The target is YwgB, a putative HTH-type transcriptional regulator from Bacillus subtilis: MKMKSGMEQAVSVLLLLSRLPVQASLTSEAISQRLRVSPSYLKKLMRTLVQAGLAESLPGTKGGFTLTKPLADITLYDVYQAVEGRGSMYQGKGLLQSVFEGESHCVLETVMAEIEDKWSNLMREESLQHVMDRVGELYDLEKIDDWVIKQVKGQL

The starting binder is a nanobody of 116 residues: QLQLVESGGGLVQAGGSLRLSCTASGSTNNMGWFRQGPGKEREFVAVIMGGGGNTYYVDSVKGRFTISRDNAKNTLYLQMNSLKSEDTAVYYCAAGPYASVGDTYWGKGTRVTVSS

Co-folded model of the target and the binder:
Amino acid sequence: MKMKSGMEQAVSVLLLLSRLPVQASLTSEAISQRLRVSPSYLKKLMRTLVQAGLAESLPGTKGGFTLTKPLADITLYDVYQAVEGRGSMYQGKGLLQSVFEGESHCVLETVMAEIEDKWSNLMREESLQHVMDRVGELYDLEKIDDWVIKQVKGQL
Amino acid sequence: QLQLVESGGGLVQAGGSLRLSCTASGSTNNMGWFRQGPGKEREFVAVIMGGGGNTYYVDSVKGRFTISRDNAKNTLYLQMNSLKSEDTAVYYCAAGPYASVGDTYWGKGTRVTVSS
Repeated sequence: MKMKSGMEQAVSVLLLLSRLPVQASLTSEAISQRLRVSPSYLKKLMRTLVQAGLAESLPGTKGGFTLTKPLADITLYDVYQAVEGRGSMYQGKGLLQSVFEGESHCVLETVMAEIEDKWSNLMREESLQHVMDRVGELYDLEKIDDWVIKQVKGQL
Repeated sequence: QLQLVESGGGLVQAGGSLRLSCTASGSTNNMGWFRQGPGKEREFVAVIMGGGGNTYYVDSVKGRFTISRDNAKNTLYLQMNSLKSEDTAVYYCAAGPYASVGDTYWGKGTRVTVSS
């Protein structure tokens, strides 16, 4: 099983937005430049995050994006739901029922649903604040903060 | 709802010092100070970032003002040294990562008057 790159990009955007000083926002151009993705892809990603209530779009000529809530209130599960959508990881076709000629038709679906529940609960326990704390242990936050300030200095 | 209460303002002679405080009712991330002088628009003074604690200042206060925080007390500080008459303003504490109207939490302000 593999998560698509959209999950990592979404987490990266939300962590980047968390570095904004009060009264500031990042434009889609600045975000796409930092993530090294096309402007059209970034607009699609940001629309997804706004629809999920994780980011907010500001109207007007000074428009841009901010978080809607602190990183501590956003879980990996929230981001996964926004980006990967509403499907279960597994959809059974009843092969076990067919092979064993049984009346119970959801055995592997039941087992996989239990696994999916445990996996989902692990993601609900992981806040983006915890992810950000680990990023701060491994990377130099001063460089990203300096970059953010340069992008928004005229807004302050 | 997060509440911010500033204190420490007052009347001081030019060249003097004041320390402003801002106590938050809960945990915050990025915090800053803004000020509004007589007949002027509100302007940025300083910000302290969450994690790492990086700080940034408007050019007119660099070297004179120091922003800091005590996370255990949910308290933001502004140490103001070498005060000038142009520093006369109402100083506002602000908190939050939000830029849109109504998403930034503001204190009611504390008045600083610098006499020559």

Numbering is sequential along each chain and follows no antibody scheme. The site centers on a target loop, Leu20 to Ala24, where binder Phe34, Val47, Met49 and Trp106 pack. One flank includes target Glu56, Leu58 and Thr66 to Pro70. The other is a helix whose Asp145 and Asp146 form hydrogen bonds with binder Asn54 and Tyr56, respectively. Every structure and every effect on binding here is computed, not measured.

Each mutant is built on the best design so far, the current lead, and compared with it.

For serine 100 to lysine, predicted binding is about unchanged. The serine's hydrogen bond to target Glu56 disappears, and the lysine only grazes target Thr68 as the binder shifts. A positive charge introduced near a glutamate need not form a salt bridge. The starting design remains the lead.

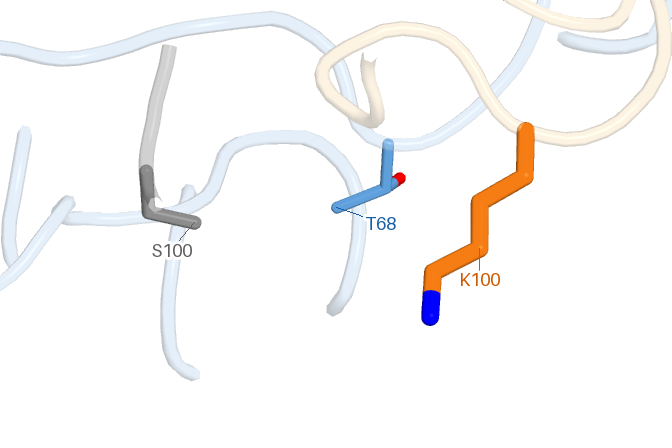
Serine 100 to lysine near target Thr68, with the old binder overlaid on the new pose, the old side chain gray, the new one orange and the target blue. Only one of the repeated predictions is pictured each time, with dashes for its possible hydrogen bonds; the text goes by what most predictions agree on, which may be fewer bonds.

Changing glycine 102 to threonine increases predicted affinity. Neither residue touches the target consistently, so direct contacts do not explain the gain, although threonine may restrict a flexible loop. This mutant becomes the current lead.

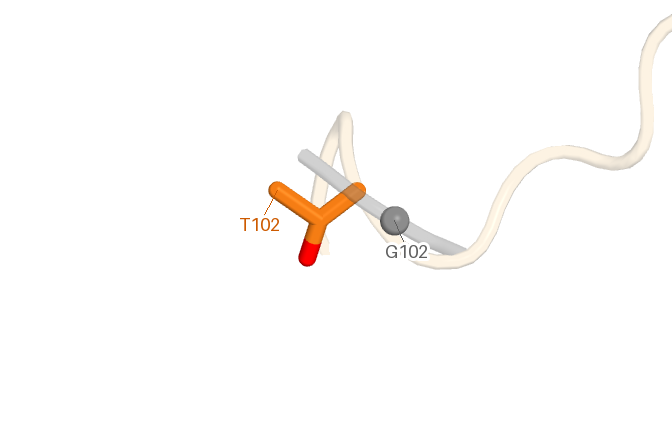
Glycine 102 to threonine, with no target residue close enough to draw.

Glycine 51 to phenylalanine is predicted to disfavor complex formation. The backbone keeps its hydrogen bond to target Arg19, and the ring adds packing against target Asp133, Gly136 and Leu141. However, binder Gly50, Asn54 and Tyr56 lose contacts, which may outweigh the addition. Glycine stays.

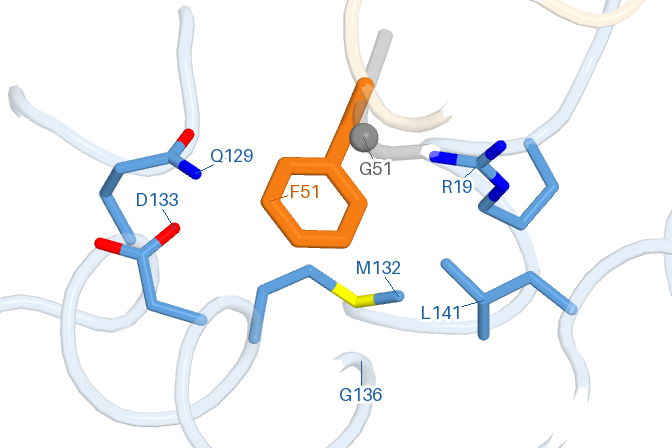
Glycine 51 to phenylalanine among target Arg19, Asp133, Gly136 and Leu141.

The tyrosine 98 to arginine mutant is modelled as a far worse binder than the lead. The tyrosine lightly touches target Leu67 and Thr68, whereas arginine yields no reliable complex. Even a lightly engaged residue can be hard to replace.

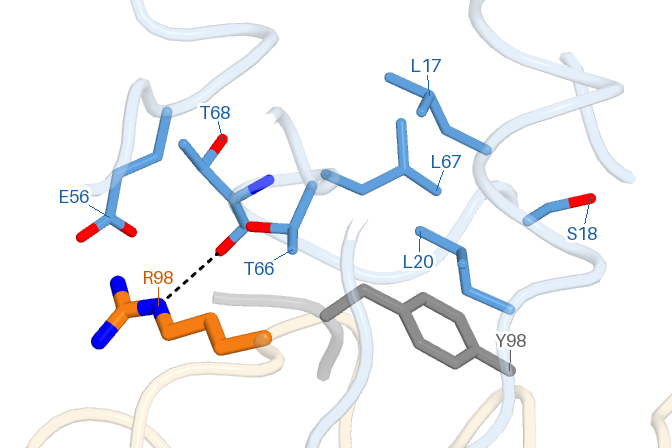
Tyrosine 98 to arginine, with target Leu17, Ser18, Leu20, Glu56 and Thr66 to Thr68.

With valine 101 to serine, computed affinity moves downward. Valine packs against target Gln23 and hydrogen-bonds to it through the backbone. Serine instead bonds to target Glu56 and lies against Leu58. The new polar contacts apparently do not make up for what valine supplies, so valine stays.

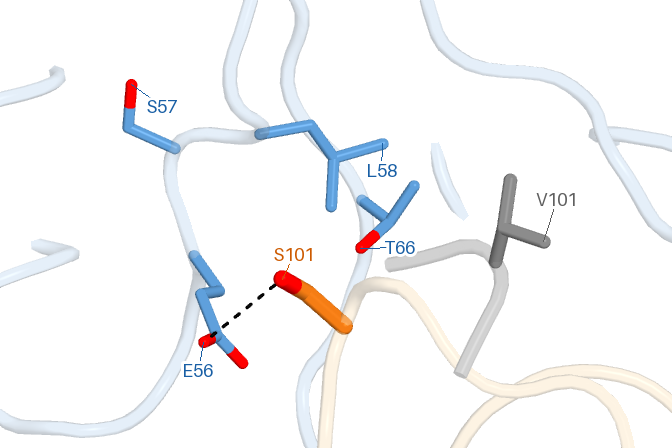
Valine 101 to serine near target Glu56, Ser57, Leu58 and Thr66, with the old binder overlaid on the new pose.

For proline 97 to methionine, the binding prediction is about the same. Proline rests on target Pro70, while methionine finds no lasting partner, suggesting that this contact is dispensable. The lead is unchanged.

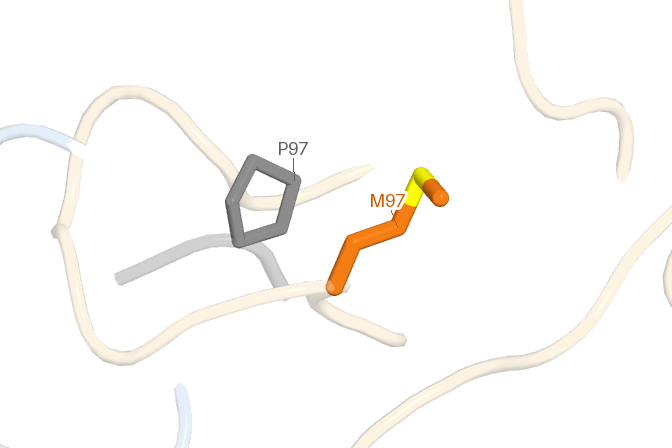
Proline 97 to methionine, with the old binder overlaid on the new pose and no target residue in range.

Replacing alanine 94 with asparagine sharply decreases predicted affinity. Alanine just brushes target Val22, and the mutant cannot be placed on the target with confidence. A larger, polar side chain may fit poorly beside that nonpolar residue.

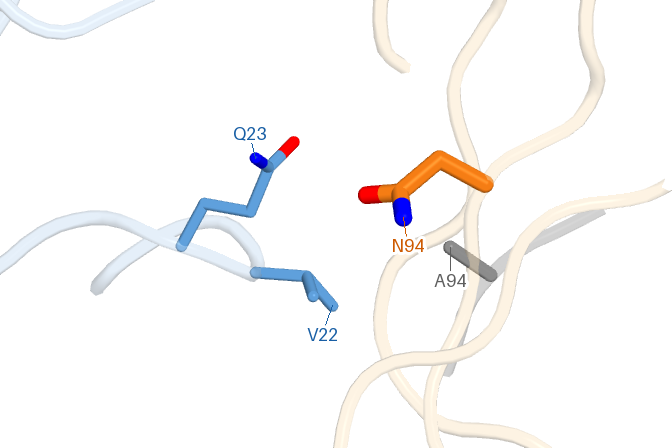
Alanine 94 to asparagine beside target Val22 and Gln23.

Glycine 51 to tryptophan is expected to disfavor the complex. The backbone bond to target Arg19 persists, and tryptophan adds a hydrogen bond to target Asp133 and packing that extends to Leu141. Meanwhile, binder Val47, Tyr56 and Thr104 lose contacts. Both aromatic residues tried here seem to gain new surface at the expense of the established interface.

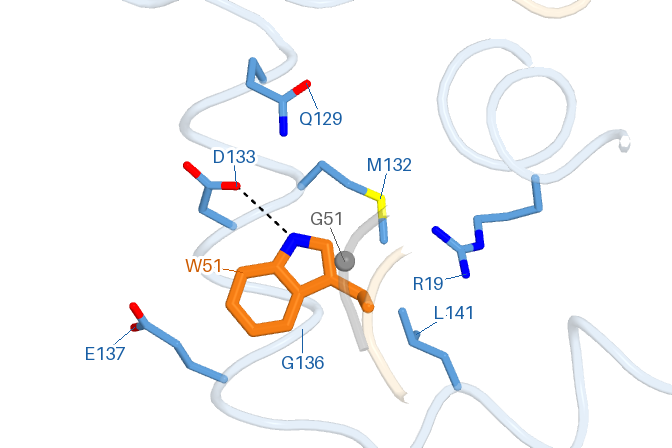
Glycine 51 to tryptophan among target Arg19, Asp133, Gly136, Glu137 and Leu141.

The valine 101 to isoleucine mutant is predicted to bind about as well as the lead. Isoleucine still packs against target Gln23, though without the backbone hydrogen bond. Another branched, nonpolar side chain seems acceptable here, but it is not carried forward.

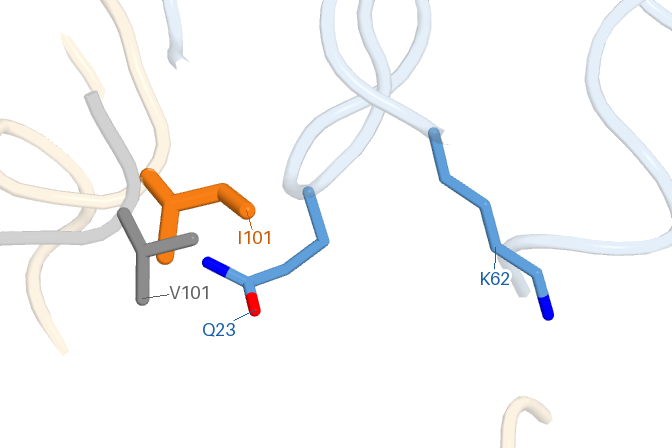
Valine 101 to isoleucine near target Gln23 and Lys62.

With glycine 96 to alanine, modelled affinity moves upward. Both residues only skim target Val22. Binder Asn30 gains packing on that valine, while binder Met49 and Tyr56 lose some elsewhere. The contacts offer no clear explanation, but alanine may steady the loop by limiting backbone freedom. The current lead now carries Ala96 and Thr102.

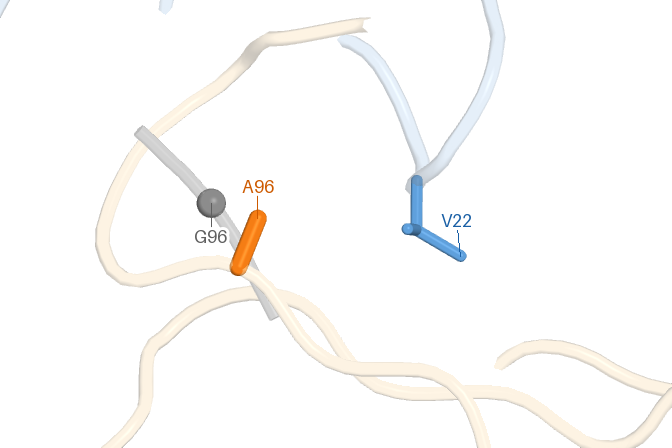
Glycine 96 to alanine beside target Val22.

For valine 101 to serine, tried again on this lead, predicted binding is greatly weakened. Valine now packs against target Gln23, Ala24 and Leu58. Serine loses the Leu58 contact and the backbone bond to Gln23. Its poor showing in both backgrounds suggests that this position needs nonpolar bulk.

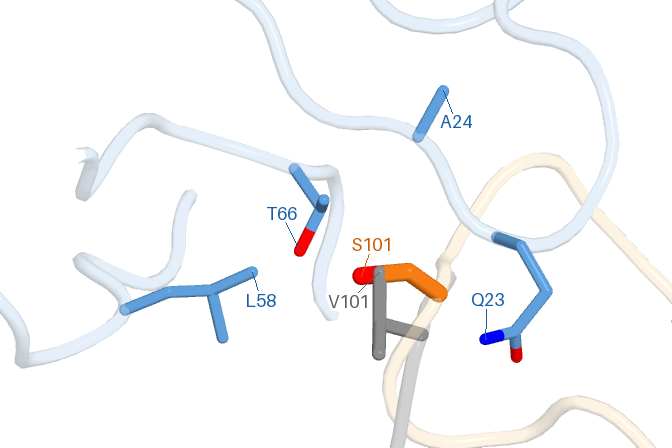
Valine 101 to serine among target Gln23, Ala24, Leu58 and Thr66.

Changing alanine 96 to tyrosine decreases computed affinity steeply. Alanine sits at the edge of contact with target Val22, and tyrosine gives no dependable binding arrangement. There is probably room for a methyl group but not for a ring.

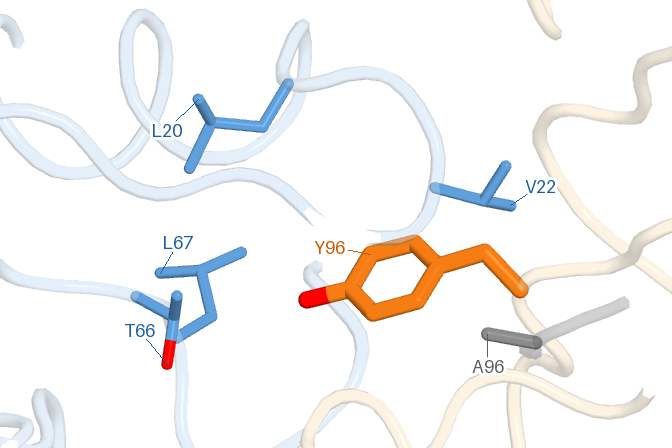
Alanine 96 to tyrosine with target Leu20, Val22, Thr66 and Leu67.

Alanine 99 to phenylalanine is predicted to strongly disfavor complex formation. Alanine nestles against target Ser18 and Leu20 while its backbone bonds to that of target Leu67. With phenylalanine, the binder's placement becomes uncertain. Backbone pairing requires a close approach, which a large side chain plausibly blocks.

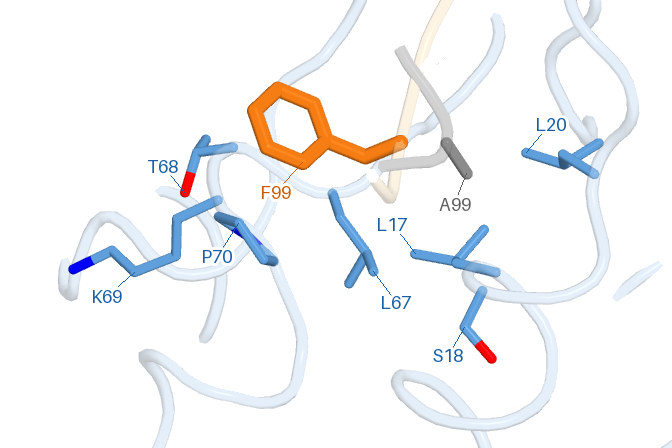
Alanine 99 to phenylalanine with target Leu17, Ser18, Leu20 and Leu67 to Pro70.

The glycine 32 to asparagine mutant is modelled as about as good a binder as the lead. Asparagine packs against target Val22, which glycine hardly reaches, but binder Phe34 and Val47 lose packing on the same loop. Gains and losses may cancel, and glycine stays.

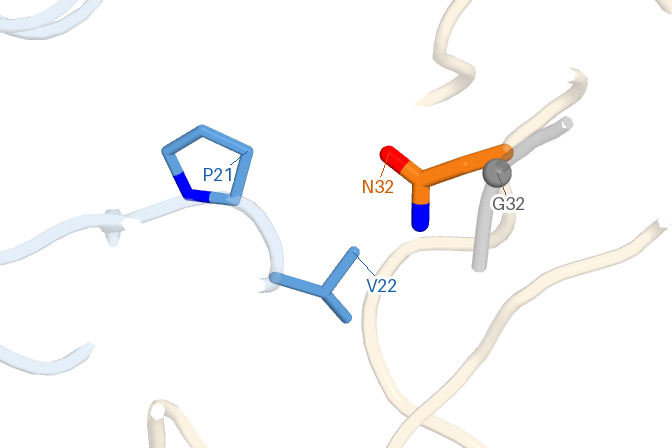
Glycine 32 to asparagine beside target Pro21 and Val22.

With tyrosine 56 to isoleucine, expected affinity moves downward. Tyrosine hydrogen-bonds to both the side chain and the backbone of target Asp146. Isoleucine keeps the packing on target Ile149 and reaches Leu156, but it has no hydroxyl to make those bonds, a likely reason for the decline.

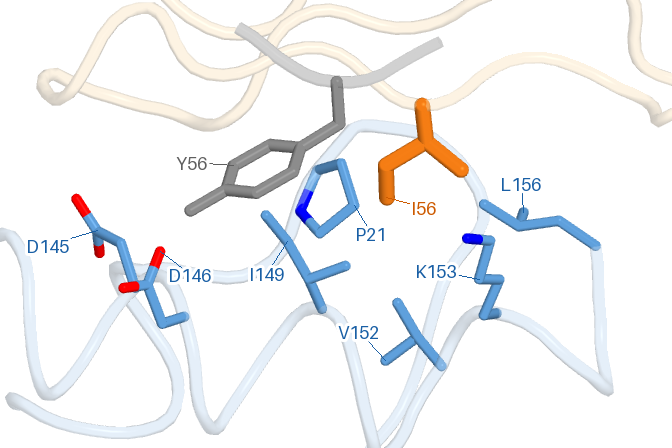
Tyrosine 56 to isoleucine near target Asp145, Asp146, Ile149 and Leu156.

For tyrosine 98 to histidine, predicted binding is weakened. In this lead, tyrosine lies along target Leu67 to Pro70 and bonds to the backbone of Thr68. Histidine makes the same contacts, so these alone do not explain the drop. Its smaller, more polar ring may cover the surface less well.

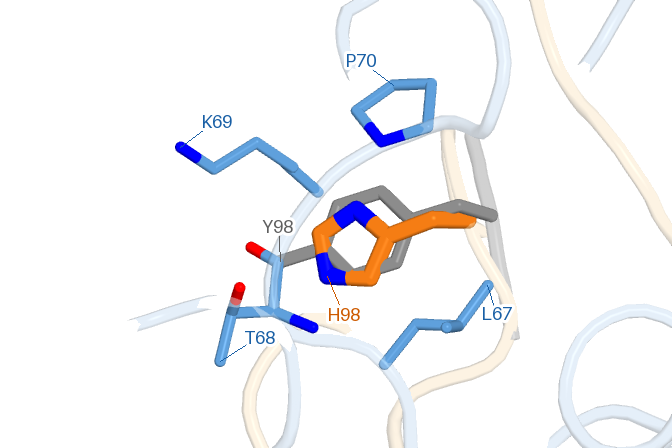
Tyrosine 98 to histidine along target Leu67, Thr68, Lys69 and Pro70.

Changing tyrosine 98 to glutamate greatly decreases predicted affinity. In place of the ring's packing along target Leu67 to Pro70, no convincing complex emerges. Since arginine also fares badly, losing the aromatic ring is a likelier cause than the sign of the charge.

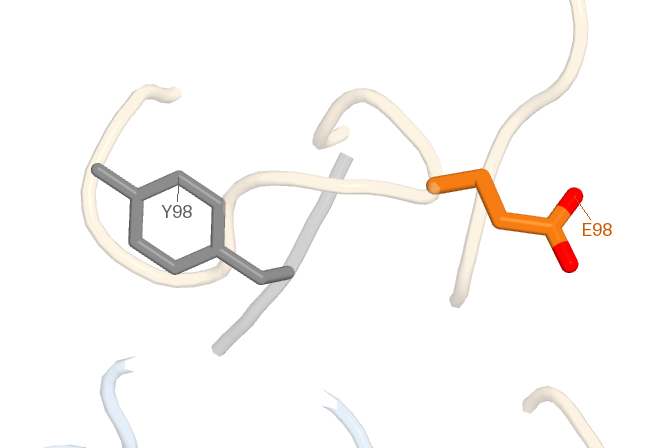
Tyrosine 98 to glutamate, with the old binder overlaid on the new pose and no target residue near enough to show.

Alanine 95 to leucine is expected to leave complex formation essentially unaffected. Alanine's faint contact with target Val22 is lost, and leucine makes no steady replacement. Elsewhere, binder Asp59 gains a salt bridge to target Lys153, while binder Ala99 loses its backbone bond to target Leu67. The lead keeps alanine.

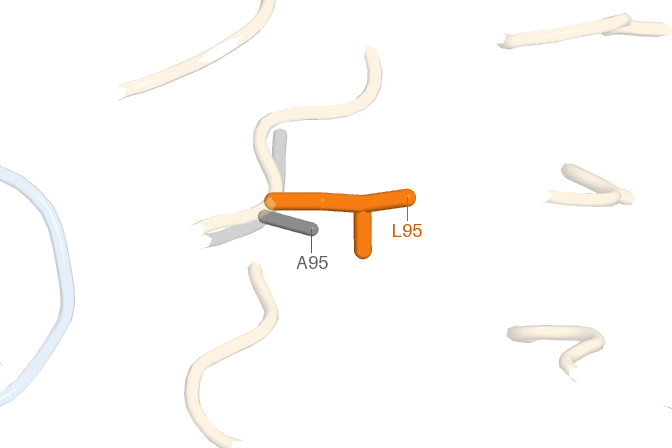
Alanine 95 to leucine, with no target residue within drawing distance.

The asparagine 54 to serine mutant is predicted to be a slightly better binder than the lead. Both residues hydrogen-bond to target Asp145, but serine also packs against it, whereas asparagine leans on target Glu142. The shorter side chain may fit its partner more snugly. This substitution is kept.

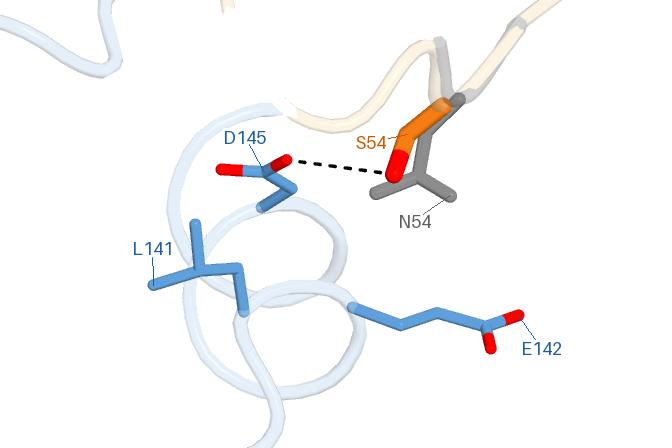
Asparagine 54 to serine near target Leu141, Glu142 and Asp145.

The best design overall combines glycine 102 to threonine, glycine 96 to alanine and asparagine 54 to serine: QLQLVESGGGLVQAGGSLRLSCTASGSTNNMGWFRQGPGKEREFVAVIMGGGGSTYYVDSVKGRFTISRDNAKNTLYLQMNSLKSEDTAVYYCAAAPYASVTDTYWGKGTRVTVSS

Its predicted binding is far better than that of the start, and its interface is modelled with moderate confidence. In this complex, binder Thr102 hydrogen-bonds to target Glu56, a contact not evident when the threonine is first introduced.

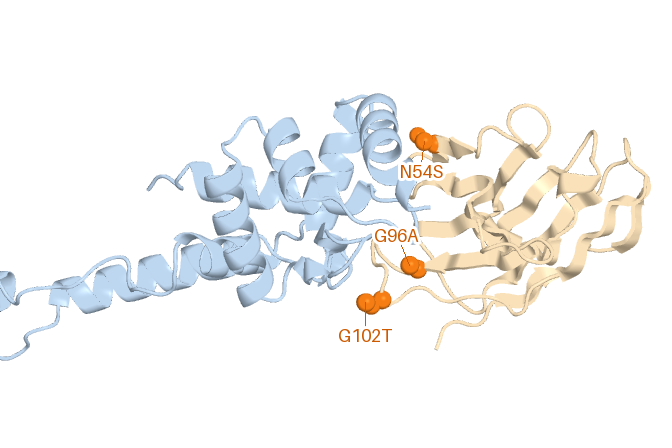
The whole final complex, with the target pale blue, the binder pale orange and the side chains that differ from the start as orange spheres.

For this target, the predictions favor a binder that surrounds the Pro21 to Gln23 loop with largely nonpolar side chains, supplied here by binder Phe34, Val47, Met49 and Trp106, with valine or isoleucine at 101. Along target Leu67 to Pro70, they favor tyrosine at binder position 98 and a small residue at 99 that lets the backbones pair. Against the acidic target helix, they favor hydroxyl groups, with binder Tyr56 bonding to Asp146 and, by a slight margin, Ser54 bonding to Asp145. Alanine at binder position 96 and threonine at 102 are both preferred to glycine.

On the binder, the predictions argue against aromatic bulk at 51, 96 and 99, asparagine at 94, serine at 101, isoleucine at 56, and histidine or either charge at 98. They give no advantage to extra contacts that come at the cost of the established interface.